# Side-chain mutations in a minibinder against a TnsA endonuclease N-terminal domain

The target is a TnsA endonuclease N-terminal domain-containing protein from Alphaproteobacteria.

Target sequence: MIHWESQIERDMIKLLEFDPAVLRYAEQPTPMKYLQNGKQRQYTPDFLVETRSGLSVIEVKPAAHLTKEPFCSLLPVIREYYDGQNIPFSVMTDVEIRREPRLANISLILRYQRQNVSLLKIHKVLDLLVLSPCAADELLDQLRSTELTFFDLCAMIAKGLLWTDIDQKFDAKSILYRPDGG

Starting binder sequence: DEEEFREVVRSRAKELSELFGFSEEEYEKLLDILFSKFDAEDYLTNKFFLRDVYRVFEKFKKER

In silico complex, binder last:
Amino acid sequence: MIHWESQIERDMIKLLEFDPAVLRYAEQPTPMKYLQNGKQRQYTPDFLVETRSGLSVIEVKPAAHLTKEPFCSLLPVIREYYDGQNIPFSVMTDVEIRREPRLANISLILRYQRQNVSLLKIHKVLDLLVLSPCAADELLDQLRSTELTFFDLCAMIAKGLLWTDIDQKFDAKSILYRPDGG
Amino acid sequence: DEEEFREVVRSRAKELSELFGFSEEEYEKLLDILFSKFDAEDYLTNKFFLRDVYRVFEKFKKER
């Protein structure tokens, strides 16, 4: 059965949860109604997303399905509908959503987003990063007395206290930075 | 809610005070600064609330 479409949508949720520009999002918002051969039809997009720039709508579709009917013929109708409301509409595919190592990195970091990290650990890590960035394993070694864990570092990234390049595999060798001013 | 926000701020300020040996006067000053810069709405909606609190603390510590 078709379980992979819901898997791609769940992966898109991870991207939305991680993205600092996303204020909130809703799954399967109000359907678009349209006529096809005199019959009323409905289309429900996968996501409505709110950012500081306003609303946008996202459809998640496997790349292999972009040229298949009924979606292929429906796409111009969908675009015209949302364009009339000044709401950007985009299609996200598994190719972009599931590109690696980014998705694996985001998944790992988000697992620890609710983990509490003591202010002592936060202070010690950030103090070491004042002059230069530092590899995760070097931080863990220098701060062994605090019982700092790799998962504390994941939590700090998810909380915006640290930055790392998620386009590279995130592991003990990853370079961690103080986040830019903001 | 408002009580939860205030409890979190007090708890964080107390933790910092204990870690860095702040006087009672320094603790009260830090607390006043934090309440002047943040409110319950910011606490509830800002997913980077802890980062922003820590930045205020770093500035306070530097000026101490």

All structures and binding outcomes here are computational predictions, not measurements.

## 1. L50A

L50A underperforms the starting design, which serves as the initial reference, in silico. From helix 4, the binder's L50 rests against target I122 and L161, whereas alanine keeps no lasting contact, probably because its methyl group cannot reach these hydrophobic residues. The hydrogen bond from binder E15 to the backbone of target L119 also disappears.

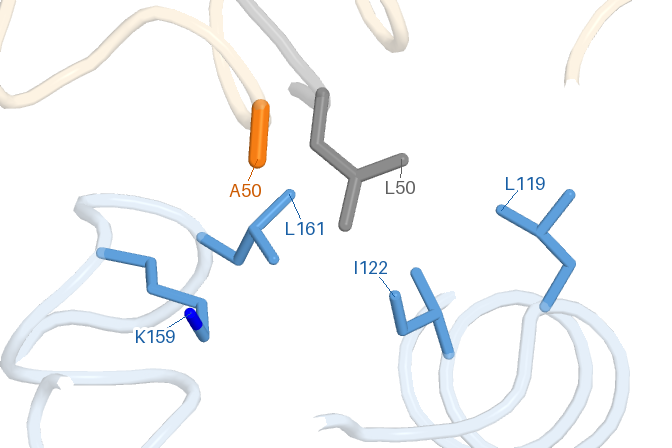
L50A near target L119, I122, K159 and L161, with the old side chain gray, the new one orange and target residues blue. Dashes in these pictures mark polar contacts in a single prediction; the description keeps to bonds found in a majority of the models.

## 2. R51K/Y54W

The calculation disfavors R51K/Y54W. In the reference's helix 4, R51 lies against target G160 and L161, while Y54 contacts target I122, H123 and L126 and hydrogen-bonds to H123. The variant cannot be placed reliably. Tryptophan is bulkier and lacks the hydroxyl, and lysine lacks the guanidinium group, but their effects cannot be separated here.

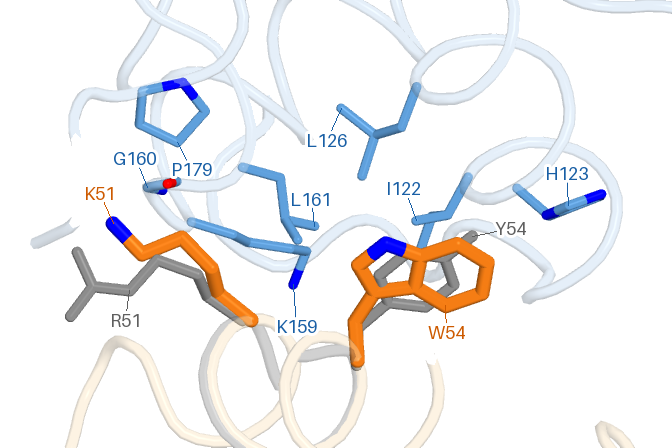
R51K/Y54W laid onto the earlier pose, near target I122, H123, L126, G160 and L161.

## 3. L19I

L19I ranks higher and becomes the reference. Leucine at this helix 1 position touches target L120, and isoleucine keeps that contact while adding L119. Branching closer to the backbone seems to fit the neighboring target leucines better without adding volume.

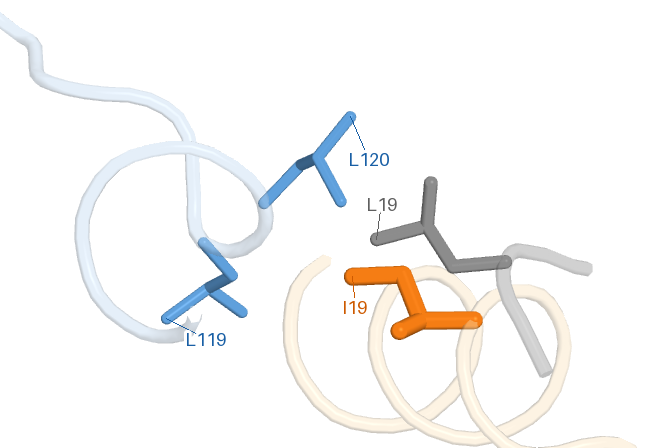
L19I beside target L119 and L120.

## 4. E7R

E7R leaves the ranking essentially unchanged and is not kept. Neither glutamate nor arginine at this helix 1 position maintains contact with the target, which plausibly explains why reversing the charge matters so little.

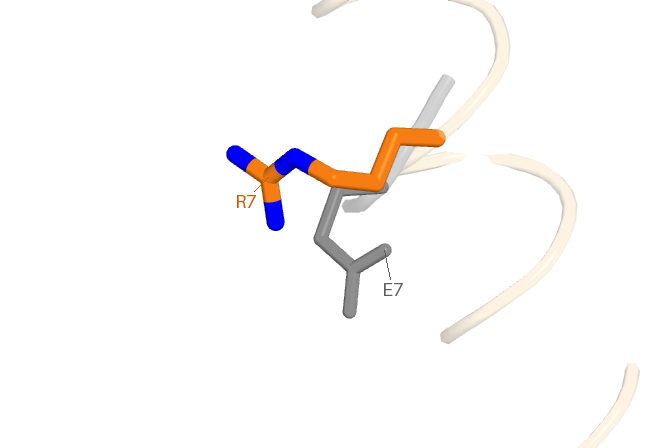
E7R, with no target residue close enough to be drawn.

## 5. K29E

By the score, K29E is about level with the reference, which stays in place. This helix 2 position makes no persistent target contact with either charge.

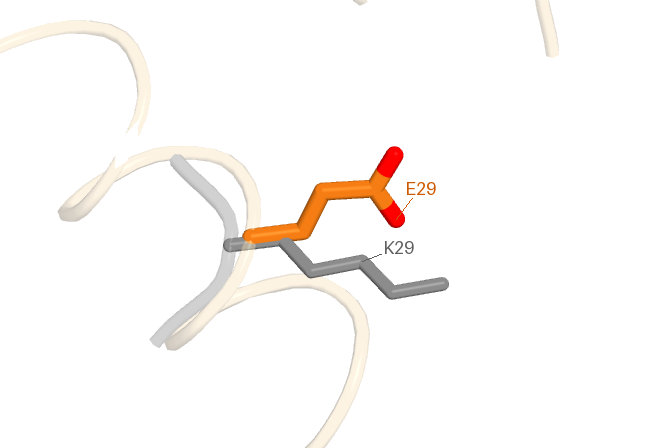
K29E, with no target residue within drawing range.

## 6. E58K

E58K is far inferior by the score. The binder's E58, in helix 4, forms a salt bridge with target R178, whereas lysine only grazes target H123. The likely cost is the loss of that pairing, perhaps compounded by bringing like charges together.

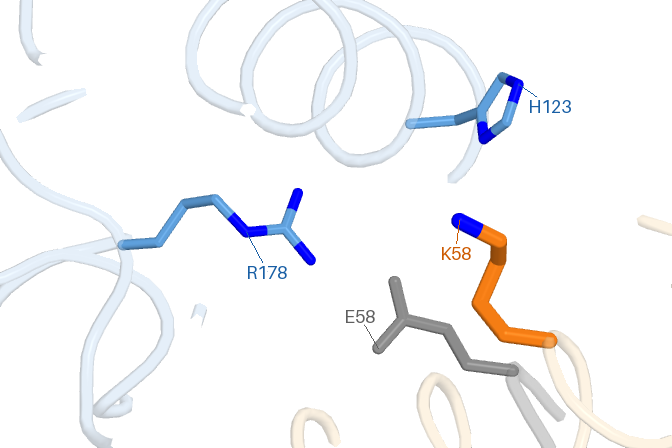
E58K with target H123 and R178.

## 7. F20L/Y54R

F20L/Y54R is strongly disfavored by the calculation. The binder's F20, in helix 1, leans on target H123, and Y54 hydrogen-bonds to that histidine while touching target I122 and L126. The variant's binding mode is uncertain. Removing both rings and introducing a charge beside hydrophobic residues may each contribute, but neither mutation is tested alone.

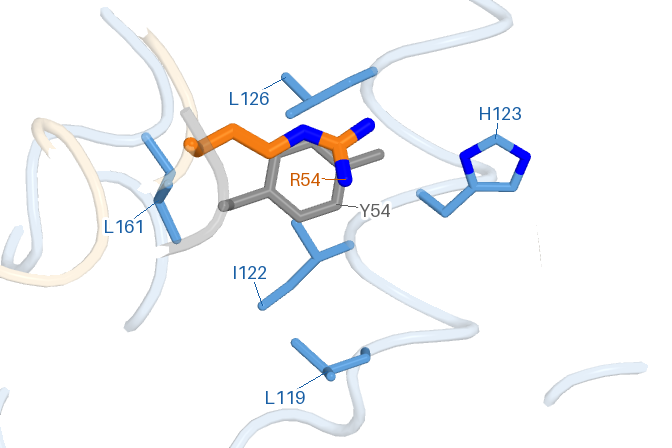
Y54R among target L119, I122, H123, L126 and L161.

## 8. D1S/R12I

D1S/R12I outperforms the reference in silico, and both mutations are carried forward. The binder's first residue, in a loop, stays clear of the target either way. In helix 1, isoleucine takes over arginine's contact with target L119. A nonpolar partner may suit that leucine better, although the gain belongs to the pair. It comes despite binder L50 loosening from target I122 and binder Y54 losing its hydrogen bond to target H123.

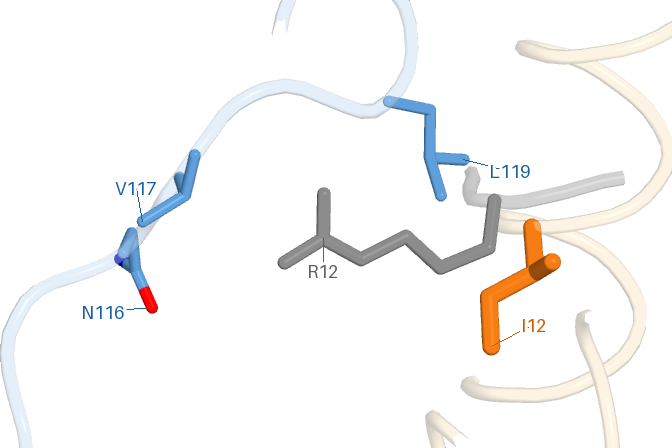
R12I near target N116, V117 and L119.

## 9. E15W

E15W ranks far lower than the new reference. Glutamate in helix 1 both rests against target L119 and hydrogen-bonds to its backbone. With tryptophan, no dependable arrangement of the complex emerges. The indole cannot accept a hydrogen bond as a carboxylate does, and it may also be too large.

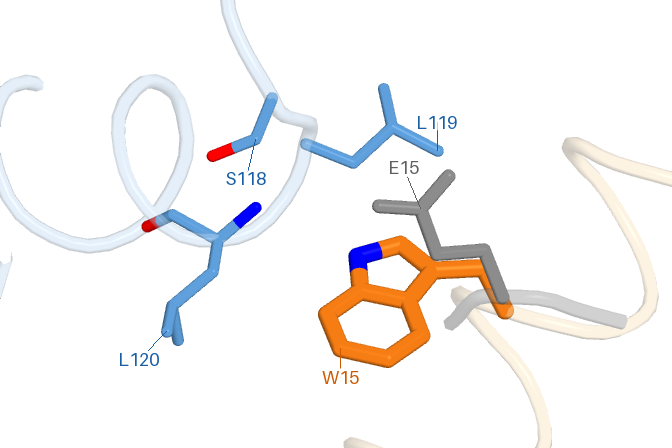
E15W beside target S118, L119 and L120.

## 10. L50A

Applied to the current reference, L50A underperforms by a wide margin. Binder L50 now only brushes target L119, I122, K159 and L161, and alanine retains just a faint contact with L161. Such light contacts do not readily explain so large a loss. Leucine may fill space between the chains or support the binder's own fold.

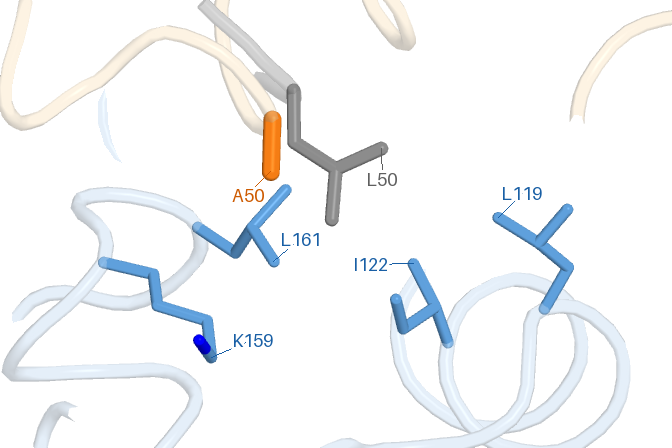
L50A among target L119, I122, K159 and L161.

## 11. I19F

The calculation heavily disfavors I19F. Binder I19 sits against target L119 and L120, but the variant docks differently, with F19 meeting target A136, F150, F170, D171 and A172 and forming a main-chain hydrogen bond with A172. These new contacts do not compensate. Since both leucine and isoleucine support the original pose, the ring may be a poor shape for that site.

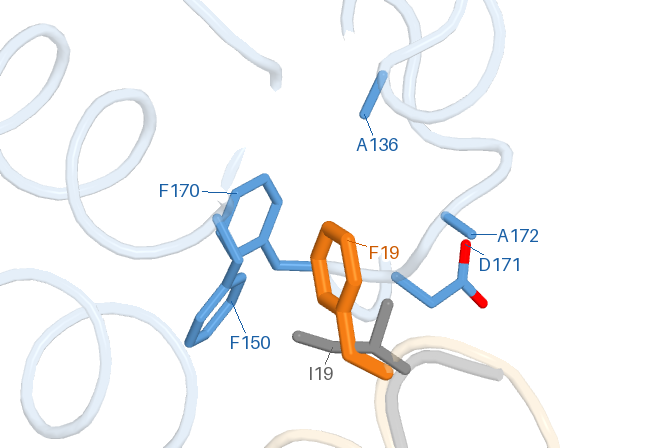
I19F near target A136, F150, F170, D171 and A172, with the old binder laid onto the new pose.

## 12. R51K

On its own, R51K is markedly inferior by the score. Lysine touches target G160 and L161 just as arginine does, and binder R55 even gains a hydrogen bond to the backbone of target G182. The contacts therefore do not explain the loss. Arginine's broad, flat guanidinium may cover this surface better, and the shared positive charge is evidently not enough.

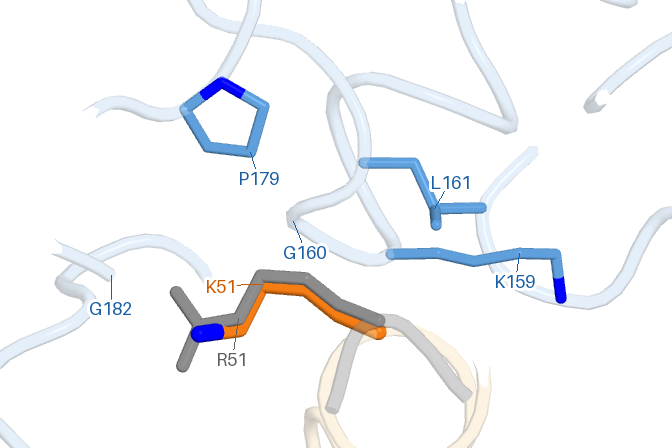
R51K near target K159, G160, L161, P179 and G182.

## 13. F48W

F48W ranks lower. In the binder loop before helix 4, phenylalanine contacts target P20, K159 and G160. Tryptophan keeps these, adds target D19 and hydrogen-bonds to the backbone of target V22. However, binder K47 loses its hydrogen bond to the backbone of target D19, suggesting that the larger ring disturbs its neighbor.

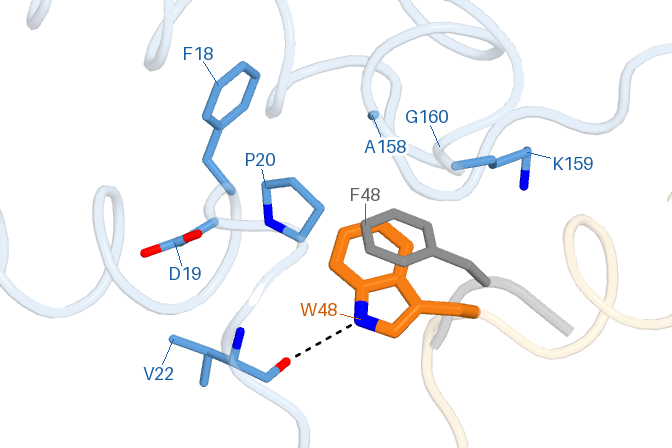
F48W among target D19, P20, V22, K159 and G160.

## 14. Y54S

In silico, Y54S greatly underperforms the reference. Binder Y54 spans target I122, H123 and L126, and with serine the complex is no longer predicted with confidence. Serine retains a hydroxyl but little bulk. Together with the gain in trial 8 despite a lost hydrogen bond, this suggests that the ring's fit matters more than its hydroxyl.

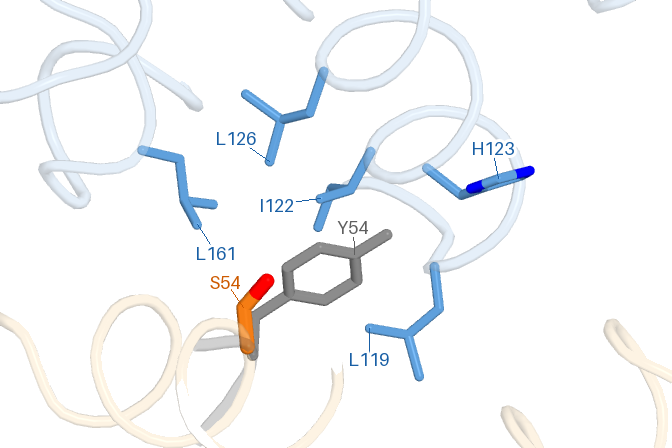
Y54S laid onto the earlier pose, near target L119, I122, H123, L126 and L161.

## 15. E58Y

E58Y ranks much lower. Tyrosine cannot reproduce the salt bridge from binder E58 to target R178, and the variant's position on the target is uncertain. With both a neutral and a positive replacement faring badly, the negative charge itself appears important.

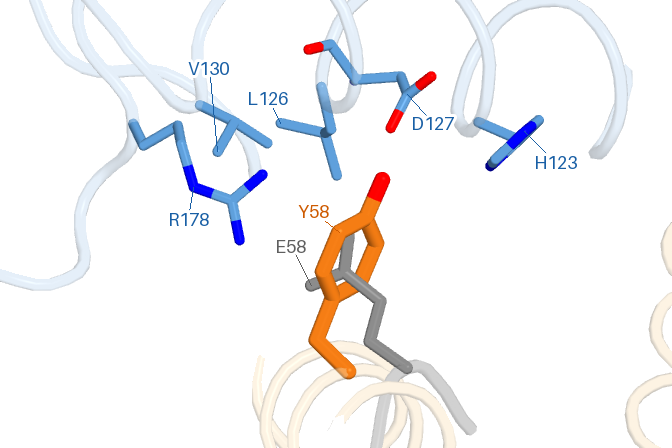
E58Y near target H123, L126, D127, V130 and R178.

## 16. F48L

F48L is favored by the calculation and becomes the reference. Leucine keeps phenylalanine's contact with target P20 but gives up K159 and G160. In the resulting design, binder K47 hydrogen-bonds to the backbone of target L16, E17, D19 and V22. Leucine outranks phenylalanine, which outranks tryptophan, so a smaller side chain may leave the lysine more room to settle.

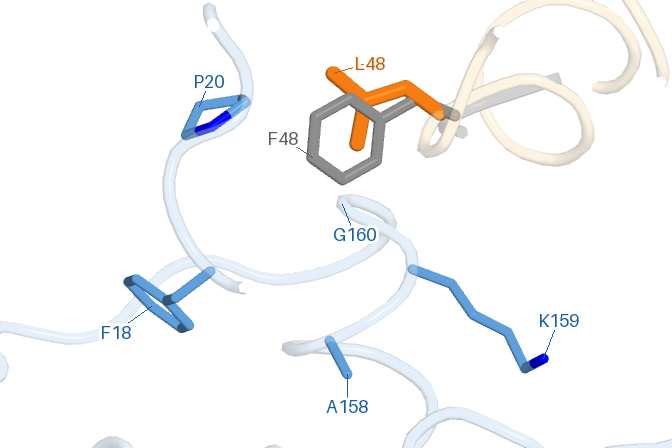
F48L near target F18, P20, A158, K159 and G160.

## The final design and what the target prefers

The best design carries D1S/R12I/L19I/F48L. It ranks far above the starting design, and its interface is predicted with confidence.

Final binder sequence: SEEEFREVVRSIAKELSEIFGFSEEEYEKLLDILFSKFDAEDYLTNKLFLRDVYRVFEKFKKER

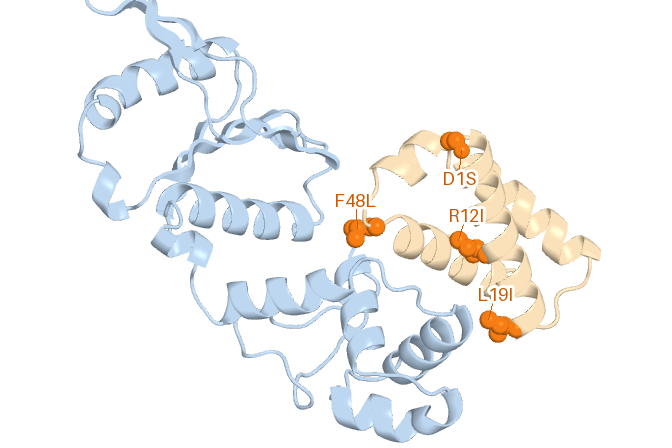
The final complex, with the target pale blue, the binder pale orange and side chains that differ from the start as orange spheres.

Along binder helix 1, the predictions favor aliphatic side chains against target L119 and L120. Binder I12, L16 and I19 provide these, with the clearest evidence for isoleucine at position 19. Binder E15 adds a hydrogen bond to the target backbone, and binder F20 covers target H123, although its contribution is not isolated.

In the binder loop, they favor a compact leucine at position 48 against target P20, beside K47 and its hydrogen bonds to the target backbone. In helix 4, they favor leucine at 50 against target L161, arginine at 51 over target G160 and L161, tyrosine at 54 against target I122 and L126, and glutamate at 58 opposite target R178.

The predictions argue against an aromatic ring at binder positions 15, 19 or 48, against truncating 50 or 54, against lysine at 51, and against removing the negative charge at 58. Charge reversals away from the interface, at 7 and 29, make little difference. Predicted binding here appears to depend more on well-fitting side chains and well-placed polar groups than on additional contacts.